A tryptophan on a beta strand, with a second one close beside it, is the landmark of this site on a YD repeat-containing protein from Pectobacterium. An 87-residue minibinder is modelled against it, with its third and fourth helices lying across the target's strands and loops. All the structures and binding outcomes here are computed, not measured.

Target sequence: MSDYAVVAPDGNRWQWWLDADARVIRERDMAGTGTHYSYDEDGHCIAIRESETRHFLYDGRGLLIKETAPDDTLHYRYDAAGRLIRKQVVQPGYRPQVWHYRRDNRNQLRVVDTPTGER

Starting binder: SLAEAMEGMGPRERLEFFDKVLRLLLQEVEEAGNEALARMIRPVIFTIRSYIEDPNLSPDDPYLQELYAAIEMVLEQVTRMRERRRQ

In silico complex, binder last:
Amino acid sequence: MSDYAVVAPDGNRWQWWLDADARVIRERDMAGTGTHYSYDEDGHCIAIRESETRHFLYDGRGLLIKETAPDDTLHYRYDAAGRLIRKQVVQPGYRPQVWHYRRDNRNQLRVVDTPTGER
Amino acid sequence: SLAEAMEGMGPRERLEFFDKVLRLLLQEVEEAGNEALARMIRPVIFTIRSYIEDPNLSPDDPYLQELYAAIEMVLEQVTRMRERRRQ
């Protein structure tokens, strides 16, 4: 198996992996998104499957506060006890989708509001 | 060095040549519907243009050797694609 890469002057990298027949079987783009390619016995590409690399950011308590991927960004907020109270999903071409999580006086989750925006 | 032995064409001139060649090949690959190869060619062209426009371009940049290897691989894959289409 061979691999090839190009690195632009700004540091962005694209990488490809090839099988023994020099066909591209895997790719990783500048955002870290992986793509897999499948071929039939005649060498025709019969499938392209994308995967994504997600990045995670944590606050000083170790709680996840942000996820970033090529097609969406997620934000999380917590109360002082470290319990989730808000989740937001931002996607190009759509209004932000927001979930609100509420706790009753016994600290049990009672209400999950549905997303408020969608296009 | 090998880059110095080939100085009849500077690195920027060489990249300009490959930029023109690969853009023509990309059109052919797109018309053939070979999306896997097209997805490879586009970042290679982008990278070529980025180096052409980089005022600090050095013939000794090790990433240029990687870029040339990727260009050679693209040329080989287009040749293989053409052979399959003739059958």

Each mutant edits the current lead, meaning the best binder so far, beginning with this one.

## Mutant 1: Two aromatic positions

Problem: Would Glu35 to Leu, Phe46 to Met, Tyr51 to Gln and Ala69 to Arg hurt binding?

Solution: Yes, they are predicted to hurt. In the current lead, Phe46 rests on target Trp14 and Tyr51 covers target Ala8 and Pro9. Losing those rings may matter, but the mutant cannot be placed reliably.

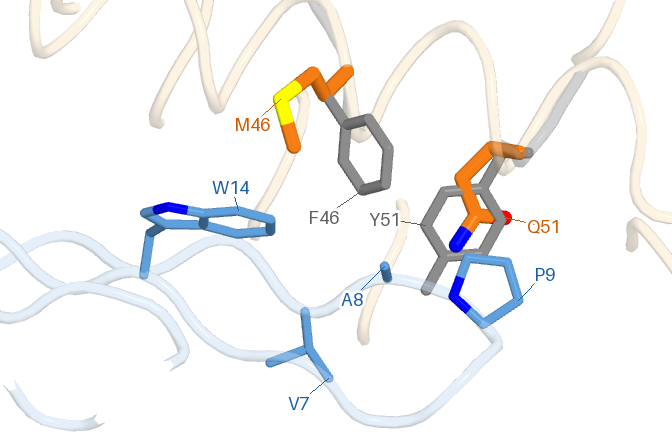
Binder Tyr51 to Gln and Phe46 to Met on the earlier pose, with old side chains gray, new ones orange, and target Val7, Ala8, Pro9 and Trp14 blue. These views use one predicted model apiece and draw its polar contacts as dashes; the text goes by what most predictions agree on, which may be fewer bonds.

## Mutant 2: A shorter acid

Problem: Which binds more strongly, Glu35 to Asp or the current lead?

Solution: Neither; they are predicted to be equivalent, so the lead stays. Position 35 loses touch with target Ile48, and binder Arg39 loses its salt bridge to target Glu50. Both contacts seem dispensable.

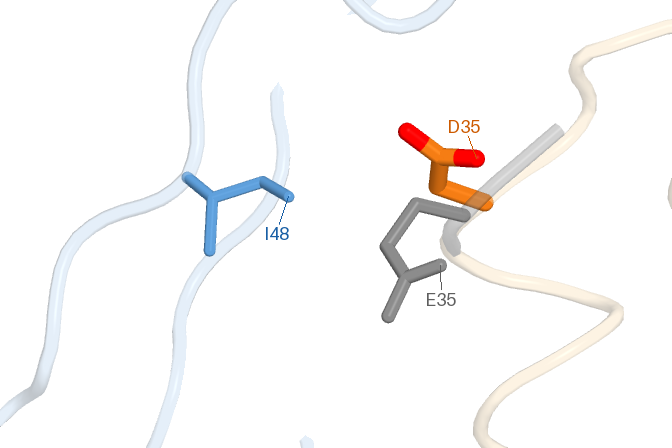
Binder Glu35 to Asp near target Ile48.

## Mutant 3: Glycine and valines

Problem: How do Ala36 to Gly, Glu66 to Val, Leu67 to Val and Arg84 to Lys rate?

Solution: Very harmful, the prediction says. The lead's Ala36 meets target Tyr37 and its Leu67 meets target Val6. No dependable pose emerges for the mutant, though glycine and valine could both weaken its helices.

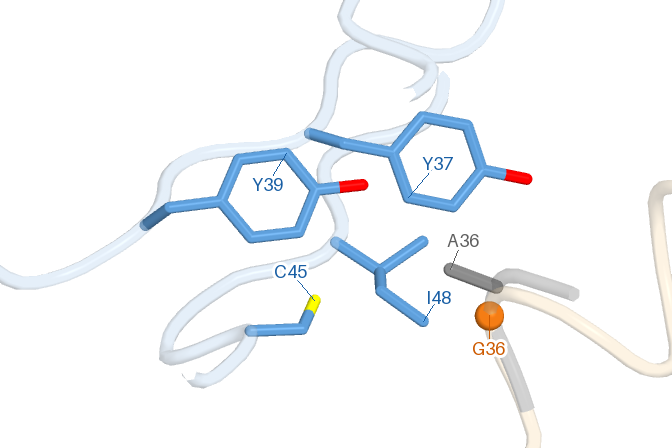
Binder Ala36 to Gly on the earlier pose, near target Tyr37, Tyr39 and Cys45.

## Mutant 4: Position 76

Problem: How is binding affected by Glu76 to His?

Solution: Hardly at all in the model, and the edit is dropped. The glutamate has no stable partner on the target, and histidine only grazes target Ala22.

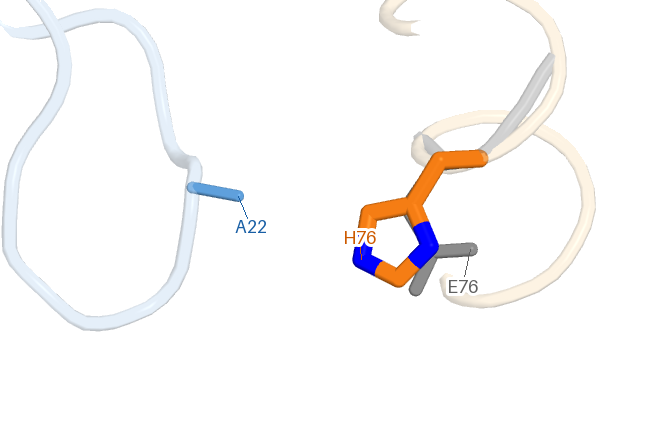
Binder Glu76 to His beside target Ala22.

## Mutant 5: Replacing two arginines

Problem: Would Arg39 to Tyr, Ser50 to Leu, Tyr51 to Leu and Arg80 to Asn weaken binding?

Solution: Yes, weaker binding is expected. The lead's Arg39 forms salt bridges with target Glu27 and Glu50, and its Tyr51 hydrogen-bonds to the backbone of target Val7. The new side chains cannot do the same, but an uncertain pose leaves the cause open.

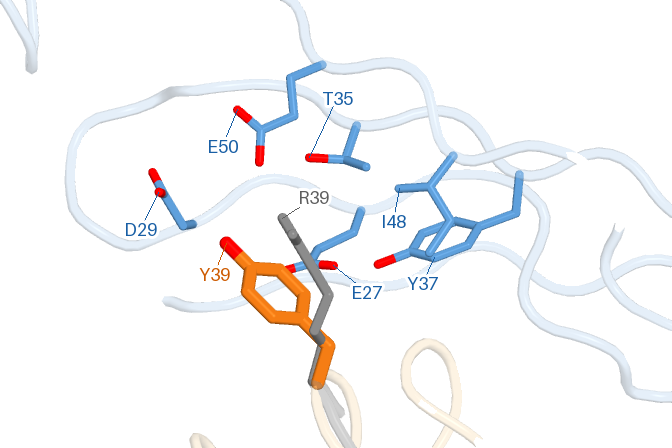
Binder Arg39 to Tyr on the earlier pose, near target Glu27, Tyr37 and Glu50.

## Mutant 6: Moving charges

Problem: Which holds more tightly, the current lead or a mutant with Arg39 to Leu, Asp54 to Asn, Glu66 to Arg and Ala69 to Gly?

Solution: The lead, by prediction. Besides removing Arg39's charge, the edits alter binder residues touching target Pro9 and Tyr4. The new contacts are too uncertain to explain the loss.

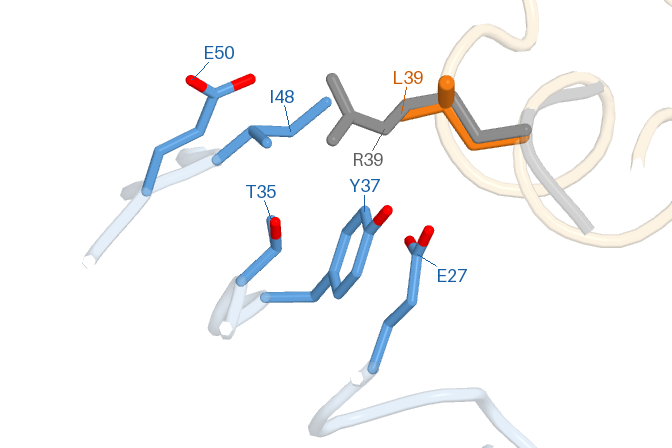
Binder Arg39 to Leu on the earlier pose, near target Glu27, Thr35 and Glu50.

## Mutant 7: A charge reversal

Problem: How does Arg39 to Glu rate on its own?

Solution: Neutral, as computed, so the lead stands. Arginine's salt bridges and its hydrogen bonds to target Thr35 and Tyr37 vanish, and the binder adopts a different pose. That cautions against blaming earlier losses on Arg39 alone.

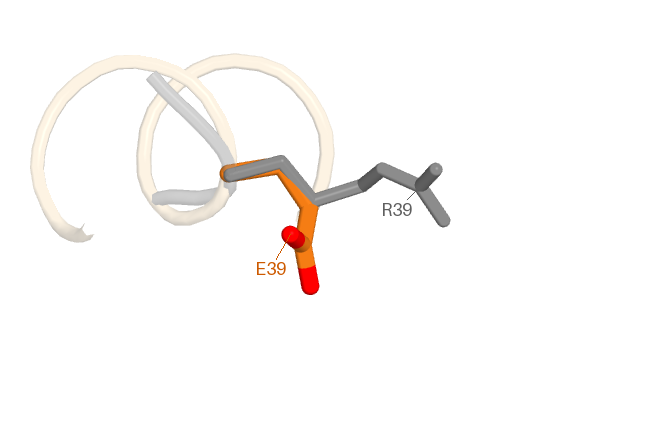
Binder Arg39 to Glu, with no target residue close enough to draw.

## Mutant 8: Leucine or phenylalanine

Problem: What does Leu67 to Phe do to binding?

Solution: Little is predicted to change, and leucine stays. Either hydrophobic side chain sits against target Val6. Gains and losses elsewhere may cancel: binder Tyr63 reaches target Gly11, for example, while binder Phe46 leaves target Trp14.

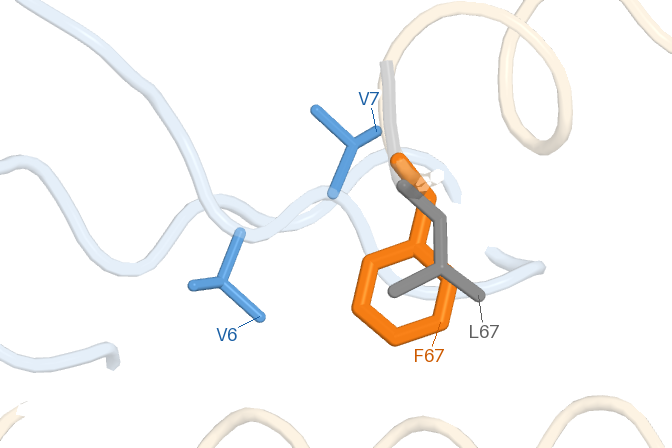
Binder Leu67 to Phe beside target Val6 and Val7.

## Mutant 9: Around position 40

Problem: Would Arg39 to Leu, Met40 to Trp, Tyr51 to Thr and Gln77 to Asn hurt binding?

Solution: Yes, a large loss is predicted. The lead's flexible Met40 fits against target Trp16 and Val24, where a rigid tryptophan might be crowded. With several edits and no reliable pose, that remains a guess.

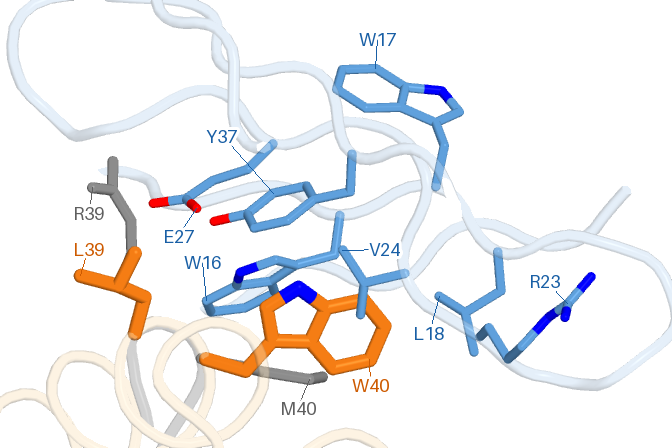
Binder Arg39 to Leu and Met40 to Trp on the earlier pose, near target Trp16, Val24 and Glu27.

## Mutant 10: Swapping polarity

Problem: How does a mutant with Pro43 to Asn, Tyr51 to Phe, Met73 to Arg and Gln77 to Leu rank against the current lead?

Solution: The lead is predicted to bind more strongly. Its Pro43 touches target Trp14 and Trp16, and its Met73 touches target Tyr4 and Leu18. Polar replacements may suit those greasy surfaces poorly, although the mutant's placement is unresolved.

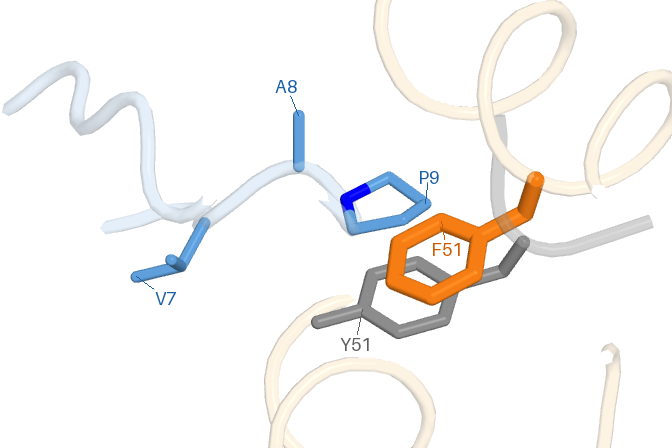
Binder Tyr51 to Phe near target Val7, Ala8 and Pro9.

## Mutant 11: Redistributing bulk

Problem: How do Ala36 to Thr, Tyr63 to Leu, Leu67 to Trp and Arg80 to Glu rate?

Solution: Strongly harmful, by prediction. In the lead, these positions touch target Tyr37, Val7, Val6 and Ala22, respectively. The mutant has no trustworthy pose to show which change matters.

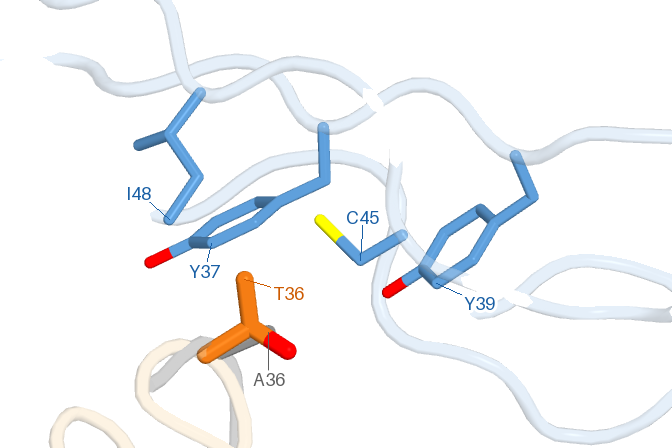
Binder Ala36 to Thr on the earlier pose, near target Tyr37, Tyr39 and Cys45.

## Mutant 12: Relocating a proline

Problem: How is binding affected by Ala36 to Pro, Pro43 to Ala, Tyr51 to Trp and Ala69 to Glu?

Solution: Positively, in the model, and this becomes the current lead. Binder Pro36 reaches beyond target Tyr37 to Tyr39 and Cys45, while binder Ala43 still meets both tryptophans. Binder Trp51 keeps the hydrogen bond to target Val7's backbone, and binder Glu69 only brushes target Tyr4. Proline's broader nonpolar contact may help, but no edit is tested alone.

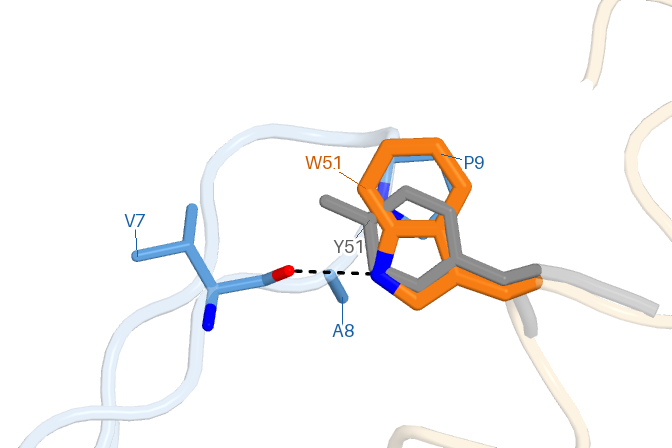
Binder Tyr51 to Trp against target Val7, Ala8 and Pro9.

## Mutant 13: Shuffling phenylalanines

Problem: Would Ala43 to Phe, Phe46 to Ala, Gln77 to Asn and Arg80 to Phe hurt binding?

Solution: Yes, the predicted damage is large. Binder Phe43 meets the same tryptophans as alanine, and position 46 has no stable contact before or after. Position 80 loses a hydrogen bond to target Asp21's backbone, but binder Asn77 and Arg84 gain backbone bonds, so the contacts offer no clear explanation.

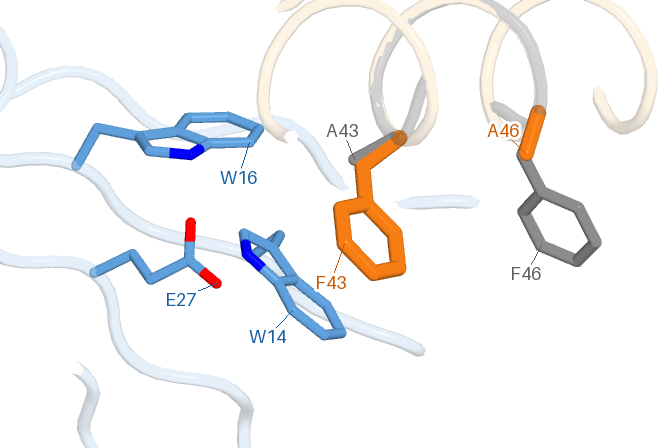
Binder Ala43 to Phe and Phe46 to Ala near target Trp14, Trp16 and Glu27.

## Mutant 14: Methionine or alanine

Problem: Which binds more strongly, Met73 to Ala or the current lead?

Solution: The mutant, by a wide predicted margin, and it takes the lead. Alanine keeps contact with target Tyr4 but gives up target Leu18, while binder Arg84 gains a hydrogen bond to target Asp21's backbone. A smaller side chain may let the fourth helix settle more comfortably against the target.

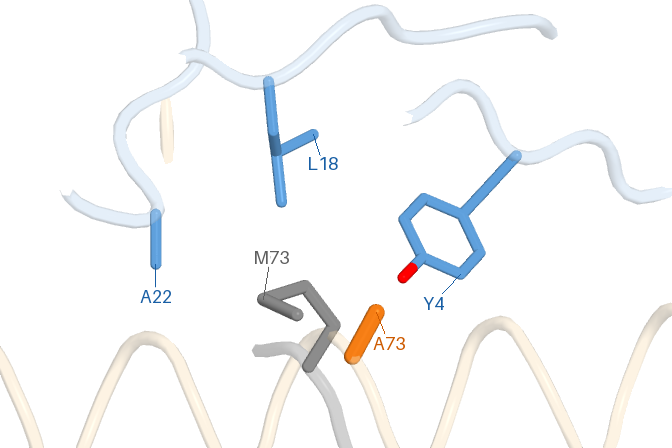
Binder Met73 to Ala near target Tyr4, Leu18 and Ala22.

## Mutant 15: Position 43

Problem: How does Ala43 to Trp rate?

Solution: Harmful, according to the model, so alanine stays. Both residues touch target Trp14 and Trp16, and the extra bulk finds no new partner. Those large target rings probably leave room best suited to a small side chain.

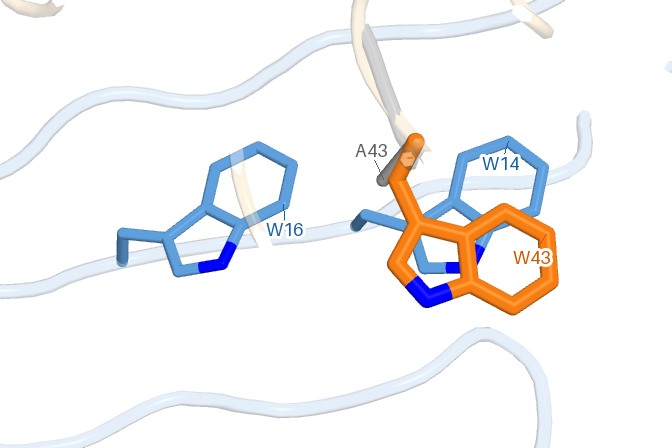
Binder Ala43 to Trp against target Trp14 and Trp16.

## Mutant 16: Position 51 and the fourth helix

Problem: What do Trp51 to Phe, Glu69 to Pro, Arg80 to Gln and Arg84 to Leu do to binding?

Solution: Predicted binding falls sharply. Binder Phe51 still covers target Ala8 and Pro9 but has no donor for target Val7's backbone, and binder Leu84 loses the bond to target Asp21. Proline may also distort the fourth helix, so the blame could be shared.

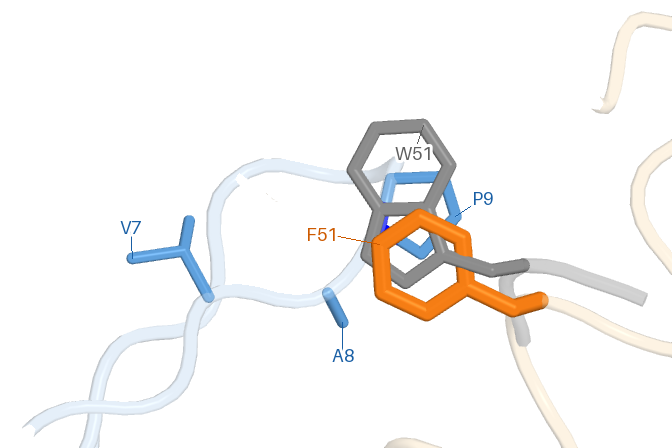
Binder Trp51 to Phe beside target Val7, Ala8 and Pro9.

## Mutant 17: Three methionines

Problem: Would Pro36 to Met, Thr47 to Met, Trp51 to Met and Gln77 to Trp weaken binding?

Solution: Yes, it is expected to be far weaker. The lead's compact Pro36 nestles among target Val24, Tyr37, Tyr39 and Cys45. A long methionine may fit badly there, and Trp51's donor is gone too, but no reliable pose confirms either idea.

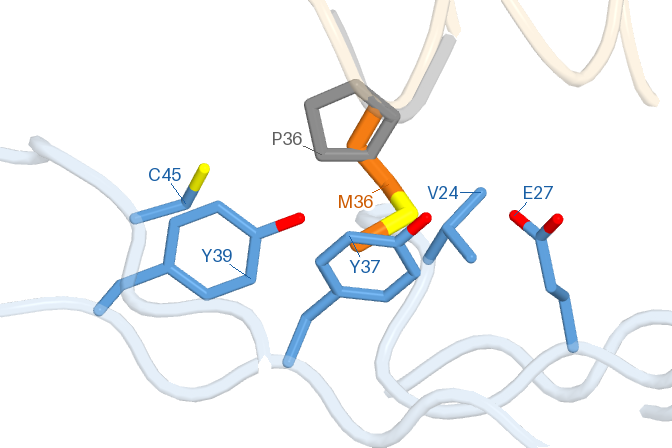
Binder Pro36 to Met on the earlier pose, among target Val24, Tyr37, Tyr39 and Cys45.

## Mutant 18: A smaller ring

Problem: How does Tyr63 to His rank against the current lead?

Solution: They look equivalent in the prediction, and tyrosine stays. Both rings lie against target Val7, suggesting that either provides enough surface.

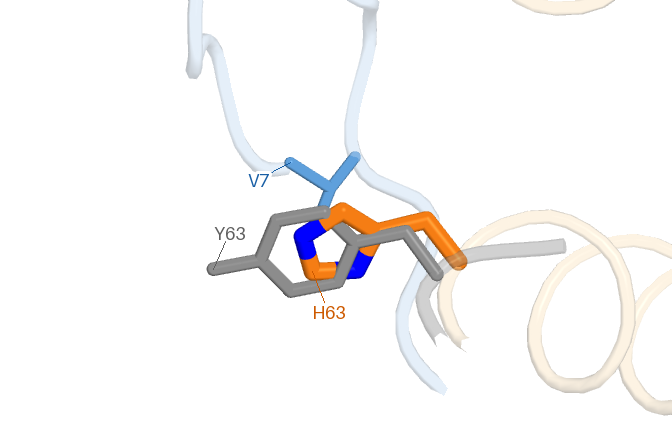
Binder Tyr63 to His beside target Val7.

## Mutant 19: Branched side chains

Problem: How do Thr47 to Val, Ile48 to Thr, Glu72 to Phe and Gln77 to Ala rate?

Solution: Beneficial, by prediction, and all are kept. Valine swaps threonine's hydroxyl for a methyl, retaining target Ala8 and Val6 and adding target Trp14. Binder positions 48 and 72 stay off the interface, while binder Ala77 only skims target Leu18 and Ala22. A better hydrophobic match at 47 is plausible, though not isolated.

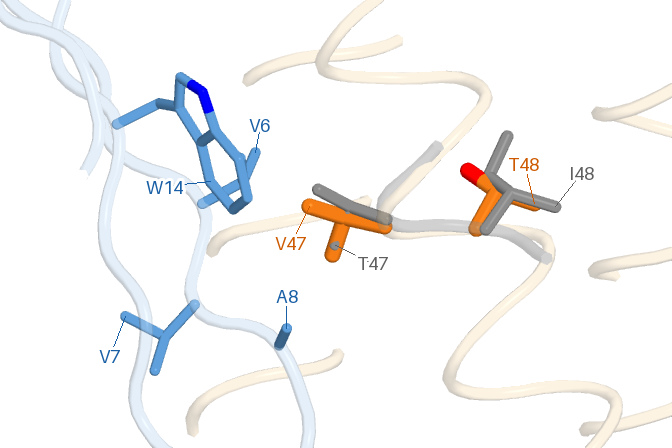
Binder Thr47 to Val and Ile48 to Thr, with target Val6, Val7, Ala8 and Trp14.

## What this target wants

Mutant 19 is the best design overall, predicted to bind far better than the start. It carries the edits of mutants 12, 14 and 19.

Final binder: SLAEAMEGMGPRERLEFFDKVLRLLLQEVEEAGNEPLARMIRAVIFVTRSWIEDPNLSPDDPYLQELYEAIFAVLEAVTRMRERRRQ

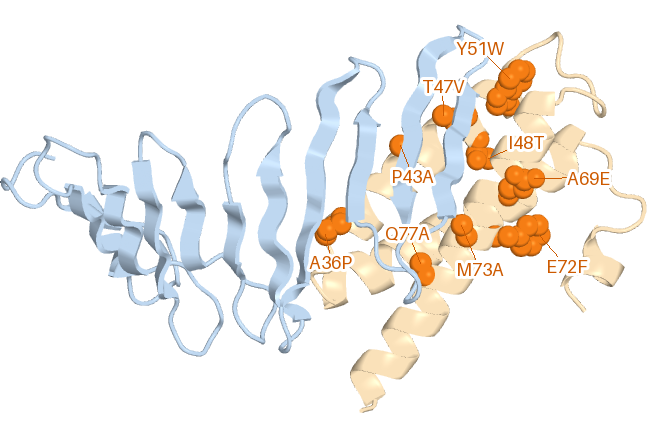
The final complex, with the target pale blue, the binder pale orange and side chains that differ from the start as orange spheres.

The predictions favor compact, nonpolar binder residues opposite the target's aromatic rings. The clearest cases, each tested by a single edit, are Ala73 against target Tyr4 and Ala43 against target Trp14 and Trp16. Binder Pro36 by target Tyr37 and binder Val47 by target Trp14 fit the pattern, though both arrive with other edits. Binder Met40, Val44, Phe46 and Leu67 fill out the hydrophobic face.

Around that face, the favored designs donate hydrogen bonds to the target's backbone. Binder position 51 appears to want a ring with a donor, such as tryptophan, for target Val7, while binder Arg80 and Arg84 reach the target loop at Ala20 and Asp21. Binder positions 35, 39, 63, 67 and 76 each tolerate the single edit tried, so even a prominent salt bridge need not be essential.

The predictions argue against bulk at binder positions 43 and 73. More tentatively, they also disfavor removing those backbone hydrogen bonds or placing glycine or proline within the fourth helix.